Designing a minibinder against a ribonuclease P protein

The target is the protein component of ribonuclease P from Ferriphaselus, part of the enzyme that trims precursor transfer RNAs. Its binding site spans helix, strand and loop, with a hydrophobic patch bordered by positively charged arginines.

Target sequence: MLSFVHVVPRAAHVLPSKESLDFPGERRLRQRVEFNAVMVGKGLPNKCFVIYQRANEVGVSRLGIVASKRVMPTAVARNLAKRTVREAFRQLFPVECALDVVVRVRRPVRREAVAECRESLTQLFQAVQA

The starting design is a 94-residue minibinder: SEEEKRRIREEYERILEEVQRRYASRLKQAYIRLARRRGDPRADRLLEEAFDLIVRLKEAYSLADDDPDEITRRDIRDLRRLARDIEDLLRRAQ

Structure prediction before any mutation:
Amino acid sequence: MLSFVHVVPRAAHVLPSKESLDFPGERRLRQRVEFNAVMVGKGLPNKCFVIYQRANEVGVSRLGIVASKRVMPTAVARNLAKRTVREAFRQLFPVECALDVVVRVRRPVRREAVAECRESLTQLFQAVQA
Amino acid sequence: SEEEKRRIREEYERILEEVQRRYASRLKQAYIRLARRRGDPRADRLLEEAFDLIVRLKEAYSLADDDPDEITRRDIRDLRRLARDIEDLLRRAQ
Repeated sequence: MLSFVHVVPRAAHVLPSKESLDFPGERRLRQRVEFNAVMVGKGLPNKCFVIYQRANEVGVSRLGIVASKRVMPTAVARNLAKRTVREAFRQLFPVECALDVVVRVRRPVRREAVAECRESLTQLFQAVQA
Repeated sequence: SEEEKRRIREEYERILEEVQRRYASRLKQAYIRLARRRGDPRADRLLEEAFDLIVRLKEAYSLADDDPDEITRRDIRDLRRLARDIEDLLRRAQ
């Protein structure tokens, strides 16, 4: 993992299980109180997202995603946005980083814009770790 | 027109300041009280509603701070509805 400032090396897994290819529950914020504790202040916005962060005592980075029906009325749109954010976080955010991260989606993630949205998330994830 | 956009933005910002002044602390305190009772089904339902109201407030601040020229009269109506929904939650969470 050499693409981030302050990157912490991840343990190498030669043949990850099917479960390690998914987004594991230990890497998710689950309860609304956890989301609210992270969502302090204005966050850092760009065109499509707002990112919030807070140090944690768990020792691994965790992700929460806010994808409201007001921004994305259909479940298909909300699920695409969540998948896009989860994949970017899984691939780009270091695991052994004691940060809770909440991404709030500001605009619908359209299927043809997934690559652009991933690039937008990359910039925010780098800014948060700086 | 630019004058109409300015009037809409100023009205929105005025209402948002009033919502902040009247409700922000009360909503935060209600949220803390509900969070202490997690596990109780009624408290959990109210906690979900309170969280959504907090998200709606953050969406309103983002609009005012980041996209003030995109504010519409519908946004003003939605903000007034948010104020009523916060008051309704605060009454039910007492």

The binder's first helix lies against target Val33 and Asn36. Its second helix covers target Phe35, Met39 and Val66, and presents acidic side chains to target Arg32, Arg70 and Arg106.

All structures and binding changes here come from a computational model that assesses predicted interfaces, and none is measured. Each mutant is built from and compared with the best design so far, called the reference.

The first mutant combines R56I and E59F, and is predicted to impair binding severely. In the binder's second helix, Arg56 rests against target Arg70 despite their like charges, while Glu59 forms a salt bridge with that arginine and hydrogen-bonds to target Ser68. The mutant has no reliable bound structure. Losing the glutamate's polar interactions may outweigh any relief from repulsion, though the two mutations cannot be separated here.

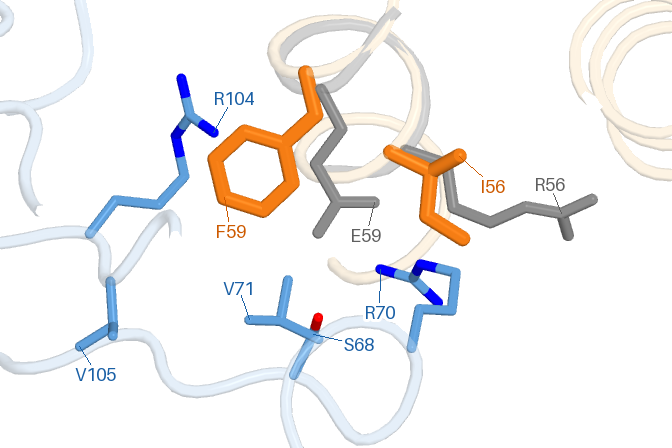
R56I and E59F overlaid on the reference pose near target Ser68 and Arg70, with old side chains gray, new ones orange and target residues blue. Here and below, any dashes link polar atoms that lie close in one sampled model; a bond that most other predictions lack is treated as absent in the text.

F51H with D52Q is predicted to weaken binding. The binder's Phe51, also in the second helix, nestles against target Arg32, Phe35 and Met39, and its neighbor Asp52 pairs with target Arg70. The model cannot place this mutant with confidence, but a more polar ring probably suits the hydrophobic patch less well, and glutamine has no charge to offer the arginine.

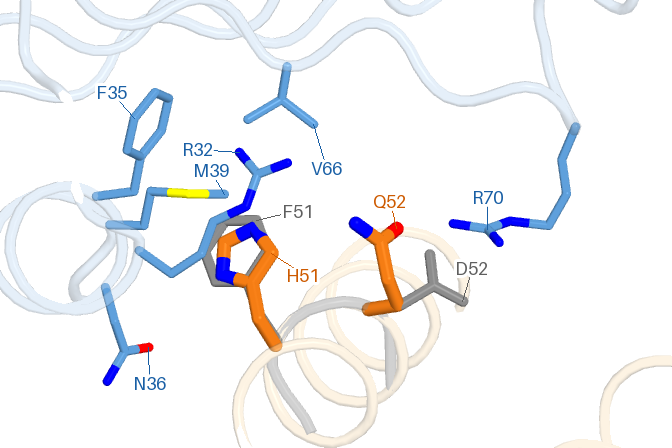
F51H and D52Q overlaid on the reference pose, with target Arg32, Phe35, Met39 and Arg70.

On its own, D52N is predicted to be damaging. Asparagine keeps roughly the shape of aspartate but cannot form its salt bridge with target Arg70. The new binding geometry is uncertain, yet so conservative a swap suggests that the charge itself matters.

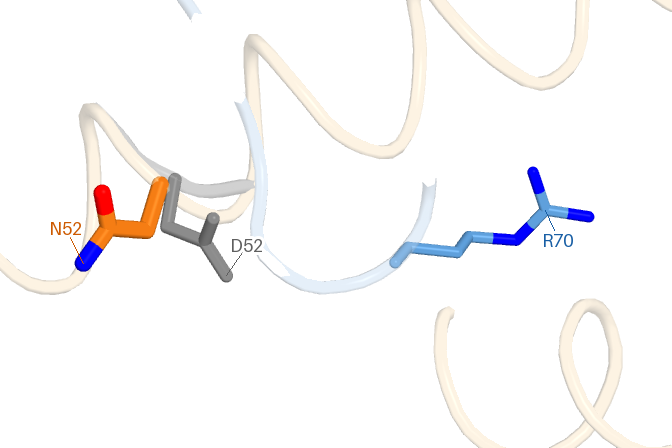
D52N beside target Arg70.

Together, Y31F and F51I are predicted to weaken binding greatly. Tyr31, in the binder's first helix, touches target Val33 and Asn36 and hydrogen-bonds to the backbone of target Arg32 and Val33. Phenylalanine removes its hydroxyl, while isoleucine removes the aromatic ring at binder position 51. With no dependable structure, either change could be responsible.

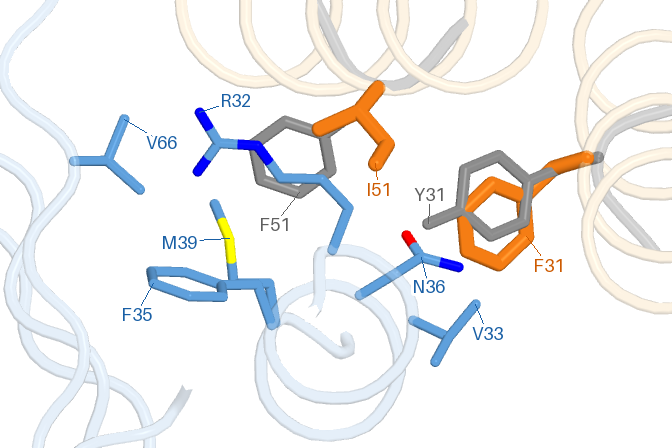
Y31F and F51I overlaid on the reference pose, with target Arg32, Val33, Phe35 and Met39.

The pair Y31E and D66N is predicted to be highly damaging. A charged side chain replaces the ring lying on target Val33, and the end of the binder's second helix loses an acid that pairs with target Arg106. Both are plausible costs, although the model settles on no clear arrangement that would show them.

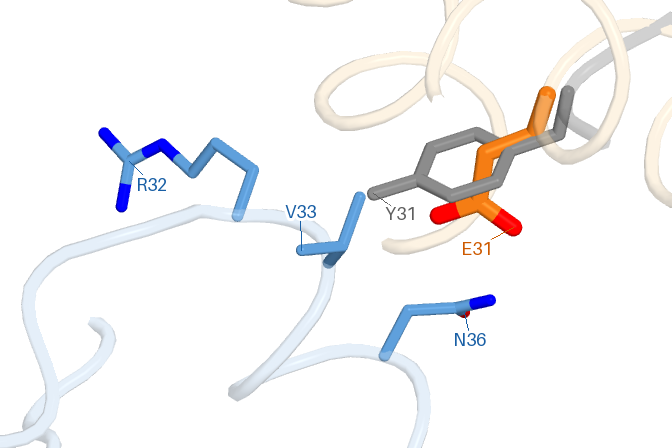
Y31E overlaid on the reference pose near target Arg32, Val33 and Asn36.

R38A is predicted to be tolerated, leaving binding about the same. From a binder loop, Arg38 hydrogen-bonds to target Gln31 and leans on target Val33. Alanine makes no lasting contact, while binder Lys58 gains one with target Arg104. The loop arginine seems dispensable, but removing it brings no gain, so the starting design remains the reference.

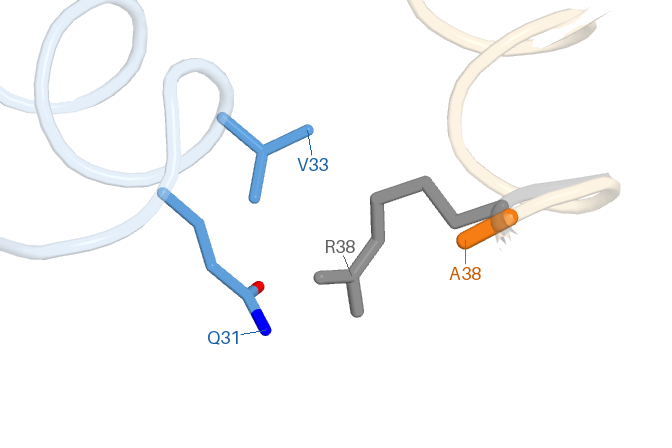
R38A with target Gln31 and Val33.

The charge reversal E59R is predicted to impair binding sharply. It puts a positive side chain where glutamate engages target Ser68 and Arg70. No trustworthy complex emerges, and repulsion from the target's nearby arginines is a likely reason.

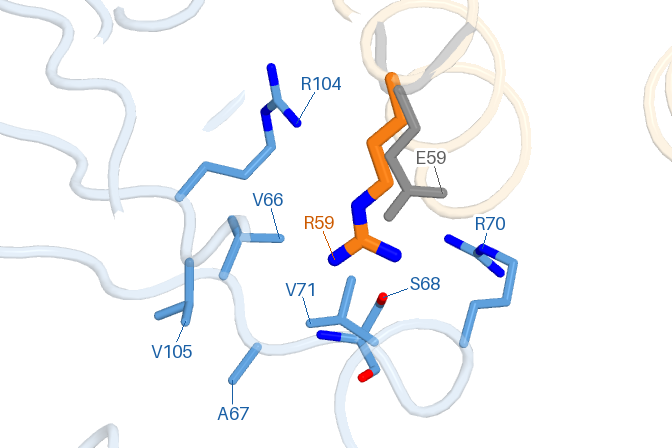
E59R overlaid on the reference pose among target Ser68, Arg70 and Arg104.

K28Q is predicted to improve binding. Lys28, in the binder's first helix, has no stable partner, whereas glutamine hydrogen-bonds to target Asn36. Amide side chains can both donate and accept hydrogen bonds, making them well matched, and shedding a positive charge may also help near this basic surface. The mutant becomes the reference.

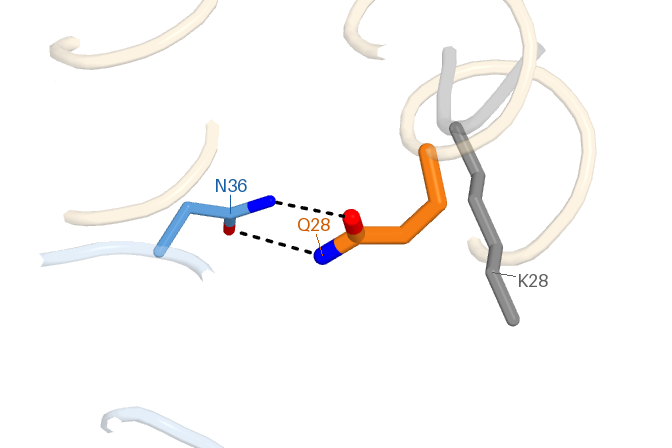
K28Q next to target Asn36.

Combining Y31F with S62D is predicted to strengthen binding greatly. The binder's Phe31 gives up the tyrosine's backbone hydrogen bonds but stays against target Arg32, Val33 and Asn36. In the second helix, Asp62 trades serine's hydrogen bond to target Arg104 for salt bridges with target Arg104 and Arg106, a natural setting for an acid.

The surrounding contacts shift too. Binder Ala35 now touches target Val33, for example, while binder Asp67 loses its salt bridge to target Arg106. The new charge pairing is an appealing explanation, but this mutant cannot divide the credit. Both mutations are carried forward.

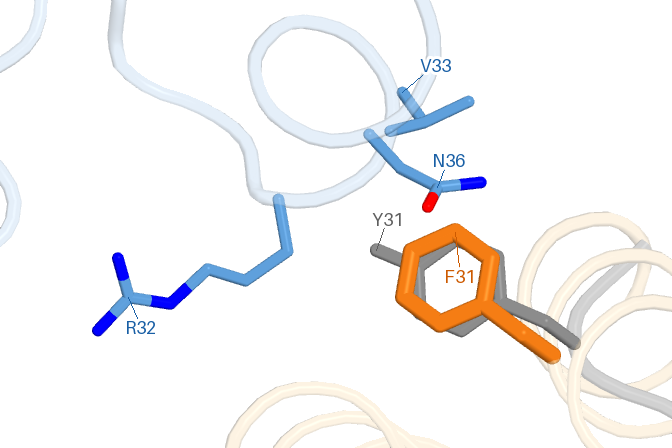
Y31F against target Arg32, Val33 and Asn36.

F51W plus R56E is predicted to impair binding. Tryptophan keeps most of the phenylalanine's partners, gaining target Asn36 and losing target Val66, and binder Glu56 turns the like-charge encounter with target Arg70 into a salt bridge. These mostly attractive contacts do not readily explain the result. Binder Ala35 does lose touch with target Val33, so the larger ring may disturb the fit.

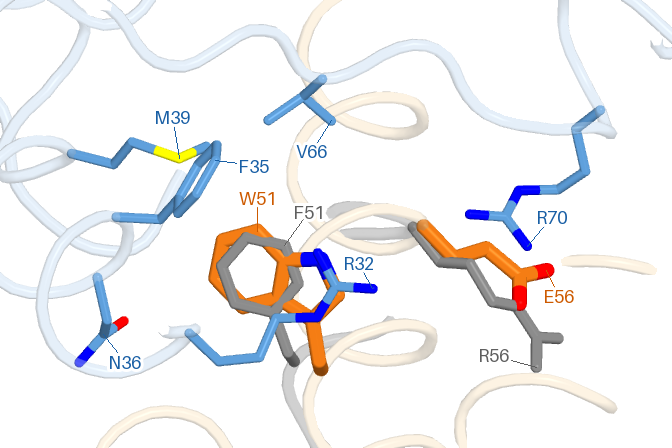
F51W and R56E with target Phe35, Asn36, Met39, Val66 and Arg70.

Made together, S1G and Y61K are predicted to be advantageous. Neither the binder's first residue nor position 61 in its second helix holds a consistent contact with the target, before or after, and binder Arg38 stops resting on target Gln31. The contacts leave the gain unexplained. Both mutations join the reference.

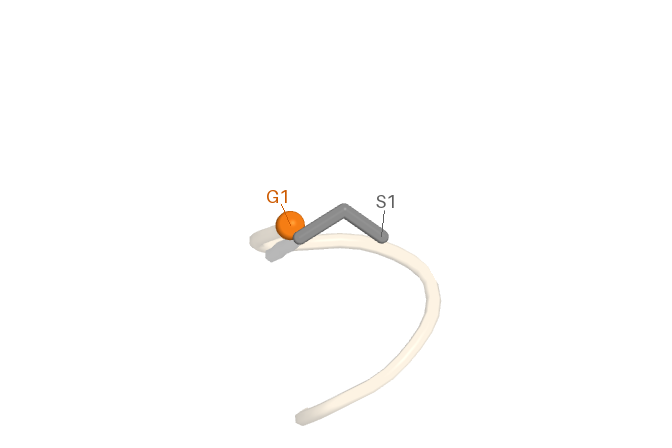
S1G, with no target residue near enough to draw.

Q28M with F31Y is predicted to weaken binding substantially. Methionine exchanges the glutamine's hydrogen bond to target Asn36 for nonpolar contact with target Asn36 and Val40. Tyrosine recovers its hydrogen bonds to the backbone of target Arg32 and Val33, but these do not rescue the pair. A buried hydroxyl must give up its bonds to water, so such interactions need not bring a net benefit.

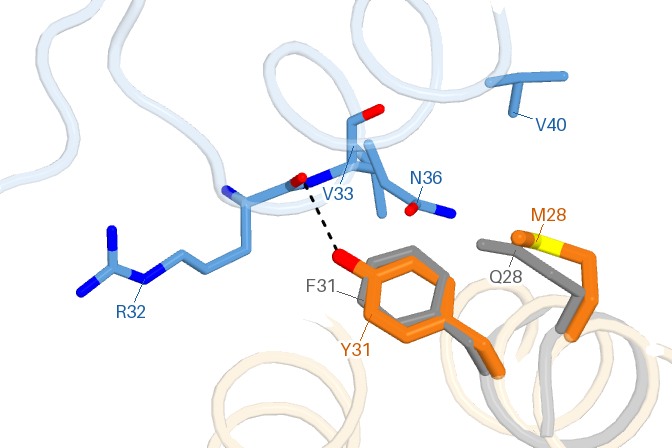
Q28M and F31Y near target Arg32, Val33, Asn36 and Val40.

E59G is predicted to be very damaging. Glycine loses the interactions with target Ser68 and Arg70 and only grazes target Arg104. Binder Asp52 also loses its salt bridge to target Arg70, suggesting that the glutamate helps hold this arginine in place. Glycine may loosen the helix as well.

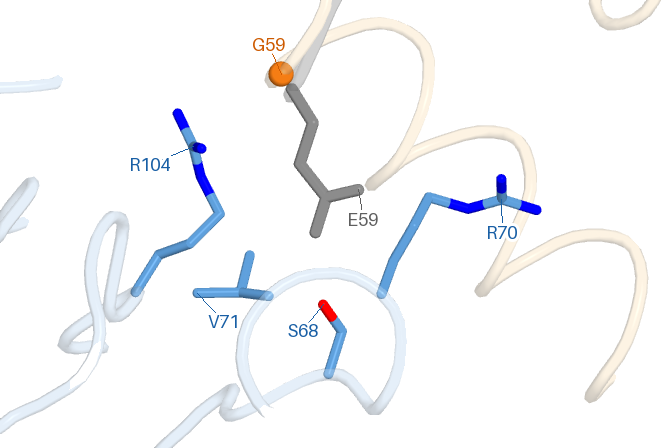
E59G with target Ser68, Arg70 and Arg104.

The combination of E48P and F51N is predicted to impair binding heavily. Glu48, in the binder's second helix, lies along target Arg32 and pairs with its charge. Proline removes that acid and tends to disrupt helices, while asparagine offers the hydrophobic patch a small polar group. These are only likely causes, since the mutant's placement is unresolved.

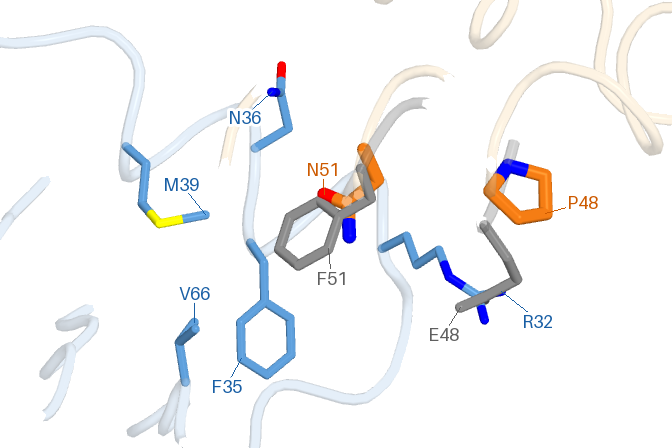
E48P and F51N near target Arg32, Phe35 and Met39.

E59A alongside D62N is predicted to weaken binding drastically. The mutations neutralize the acids that engage target Arg70, Arg104 and Arg106. The model finds no convincing way to seat the mutant, consistent with a need for negative charge along this stretch of the binder.

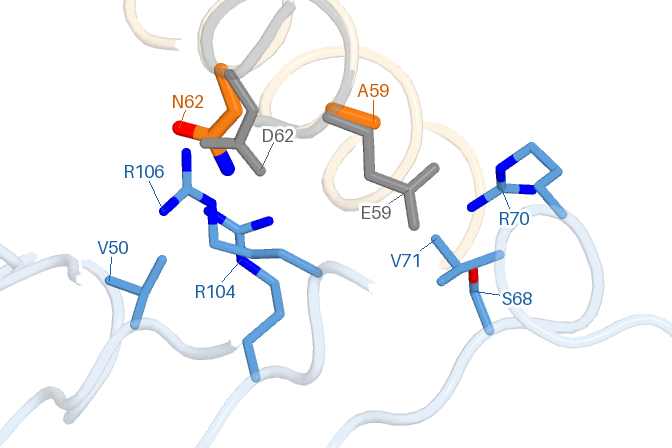
E59A and D62N overlaid on the reference pose, with target Ser68, Arg70, Arg104 and Arg106.

Q28M alone is predicted to impair binding. Methionine still touches target Asn36 but lacks the glutamine's hydrogen bond, which probably accounts for the loss. The penalty is smaller than with F31Y added, implying that phenylalanine suits binder position 31 better than tyrosine in this background.

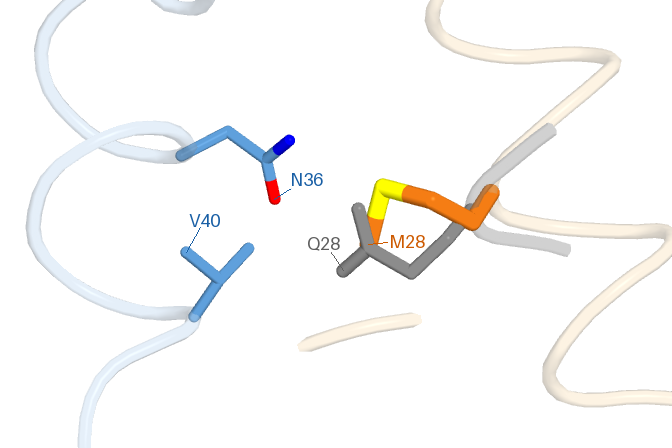
Q28M beside target Asn36 and Val40.

E48Y together with R56D is predicted to weaken binding greatly. Tyrosine cannot replace the glutamate's salt bridge to target Arg32. Aspartate at binder position 56 could in principle attract target Arg70, but it is much shorter than the arginine that rests there. The bound structure is uncertain, so neither mutation can be singled out.

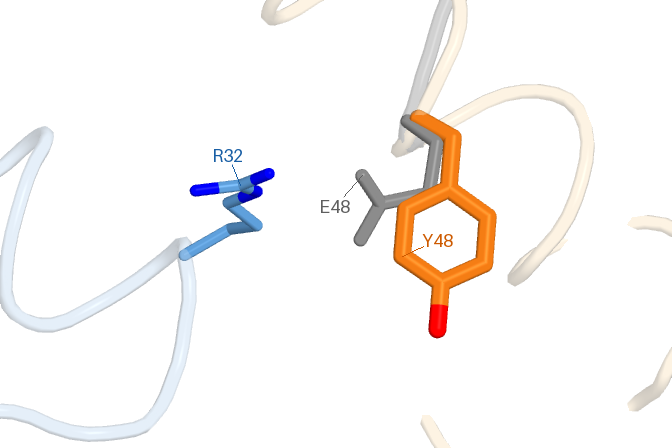
E48Y overlaid on the reference pose next to target Arg32.

Pairing Q28M with F51M is predicted to be severely damaging. Binder Met28 again forgoes the hydrogen bond, lying against target Asn36 and Val40. Binder Met51 reaches target Arg32 and Met39 but misses target Phe35. Because this fares worse than Q28M alone, the aromatic ring at position 51 appears to supply a fit that a flexible hydrophobic chain cannot.

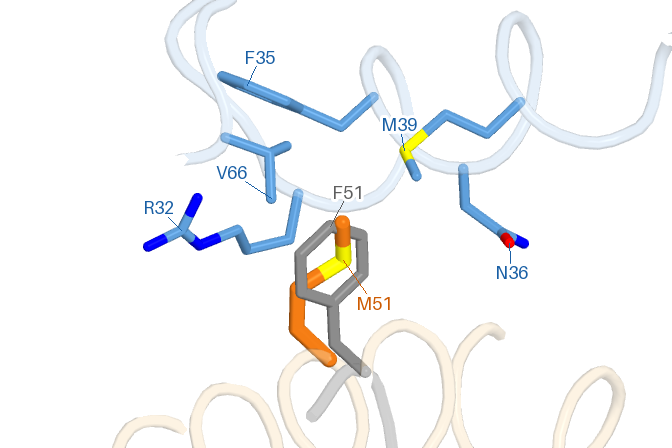
F51M with target Arg32, Phe35 and Met39.

The best design carries S1G, K28Q, Y31F, Y61K and S62D. It is predicted to bind far better than the starting design, and the model is confident in its interface.

Final sequence: GEEEKRRIREEYERILEEVQRRYASRLQQAFIRLARRRGDPRADRLLEEAFDLIVRLKEAKDLADDDPDEITRRDIRDLRRLARDIEDLLRRAQ

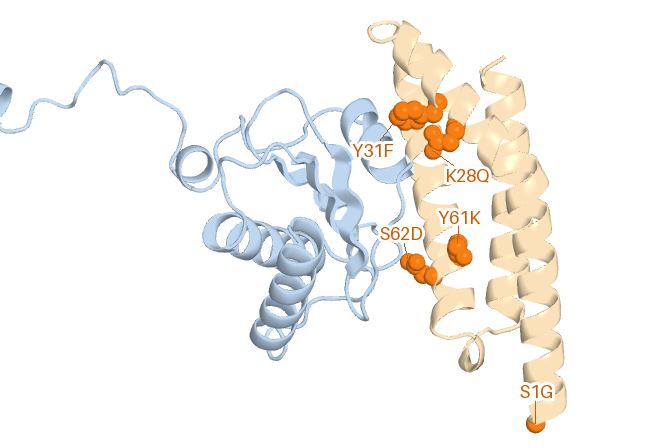
The whole final complex, with the target pale blue, the binder pale orange and the side chains that differ from the start as orange spheres.

For this target, the predictions favor a binder with an aromatic center flanked by well-placed acids. Phenylalanine at binder position 51 covers target Phe35 and Met39, and every mutant replacing it fares worse, though each also carries another mutation. Phenylalanine at binder position 31 suits the surface around target Val33, while glutamine at 28 supplies a hydrogen bond to target Asn36.

Among the binder's acids, the clearest evidence supports Glu59 and Asp52, both paired with target Arg70. Double mutants also point to binder Asp62, facing target Arg104 and Arg106, and binder Glu48, facing target Arg32. The predictions argue against neutralizing or reversing these charges, trading the glutamine for methionine, or putting glycine or proline on the binding face of the second helix. Extra negative charge is no guarantee, however, since neither mutant with an acid at binder position 56 is predicted to improve binding.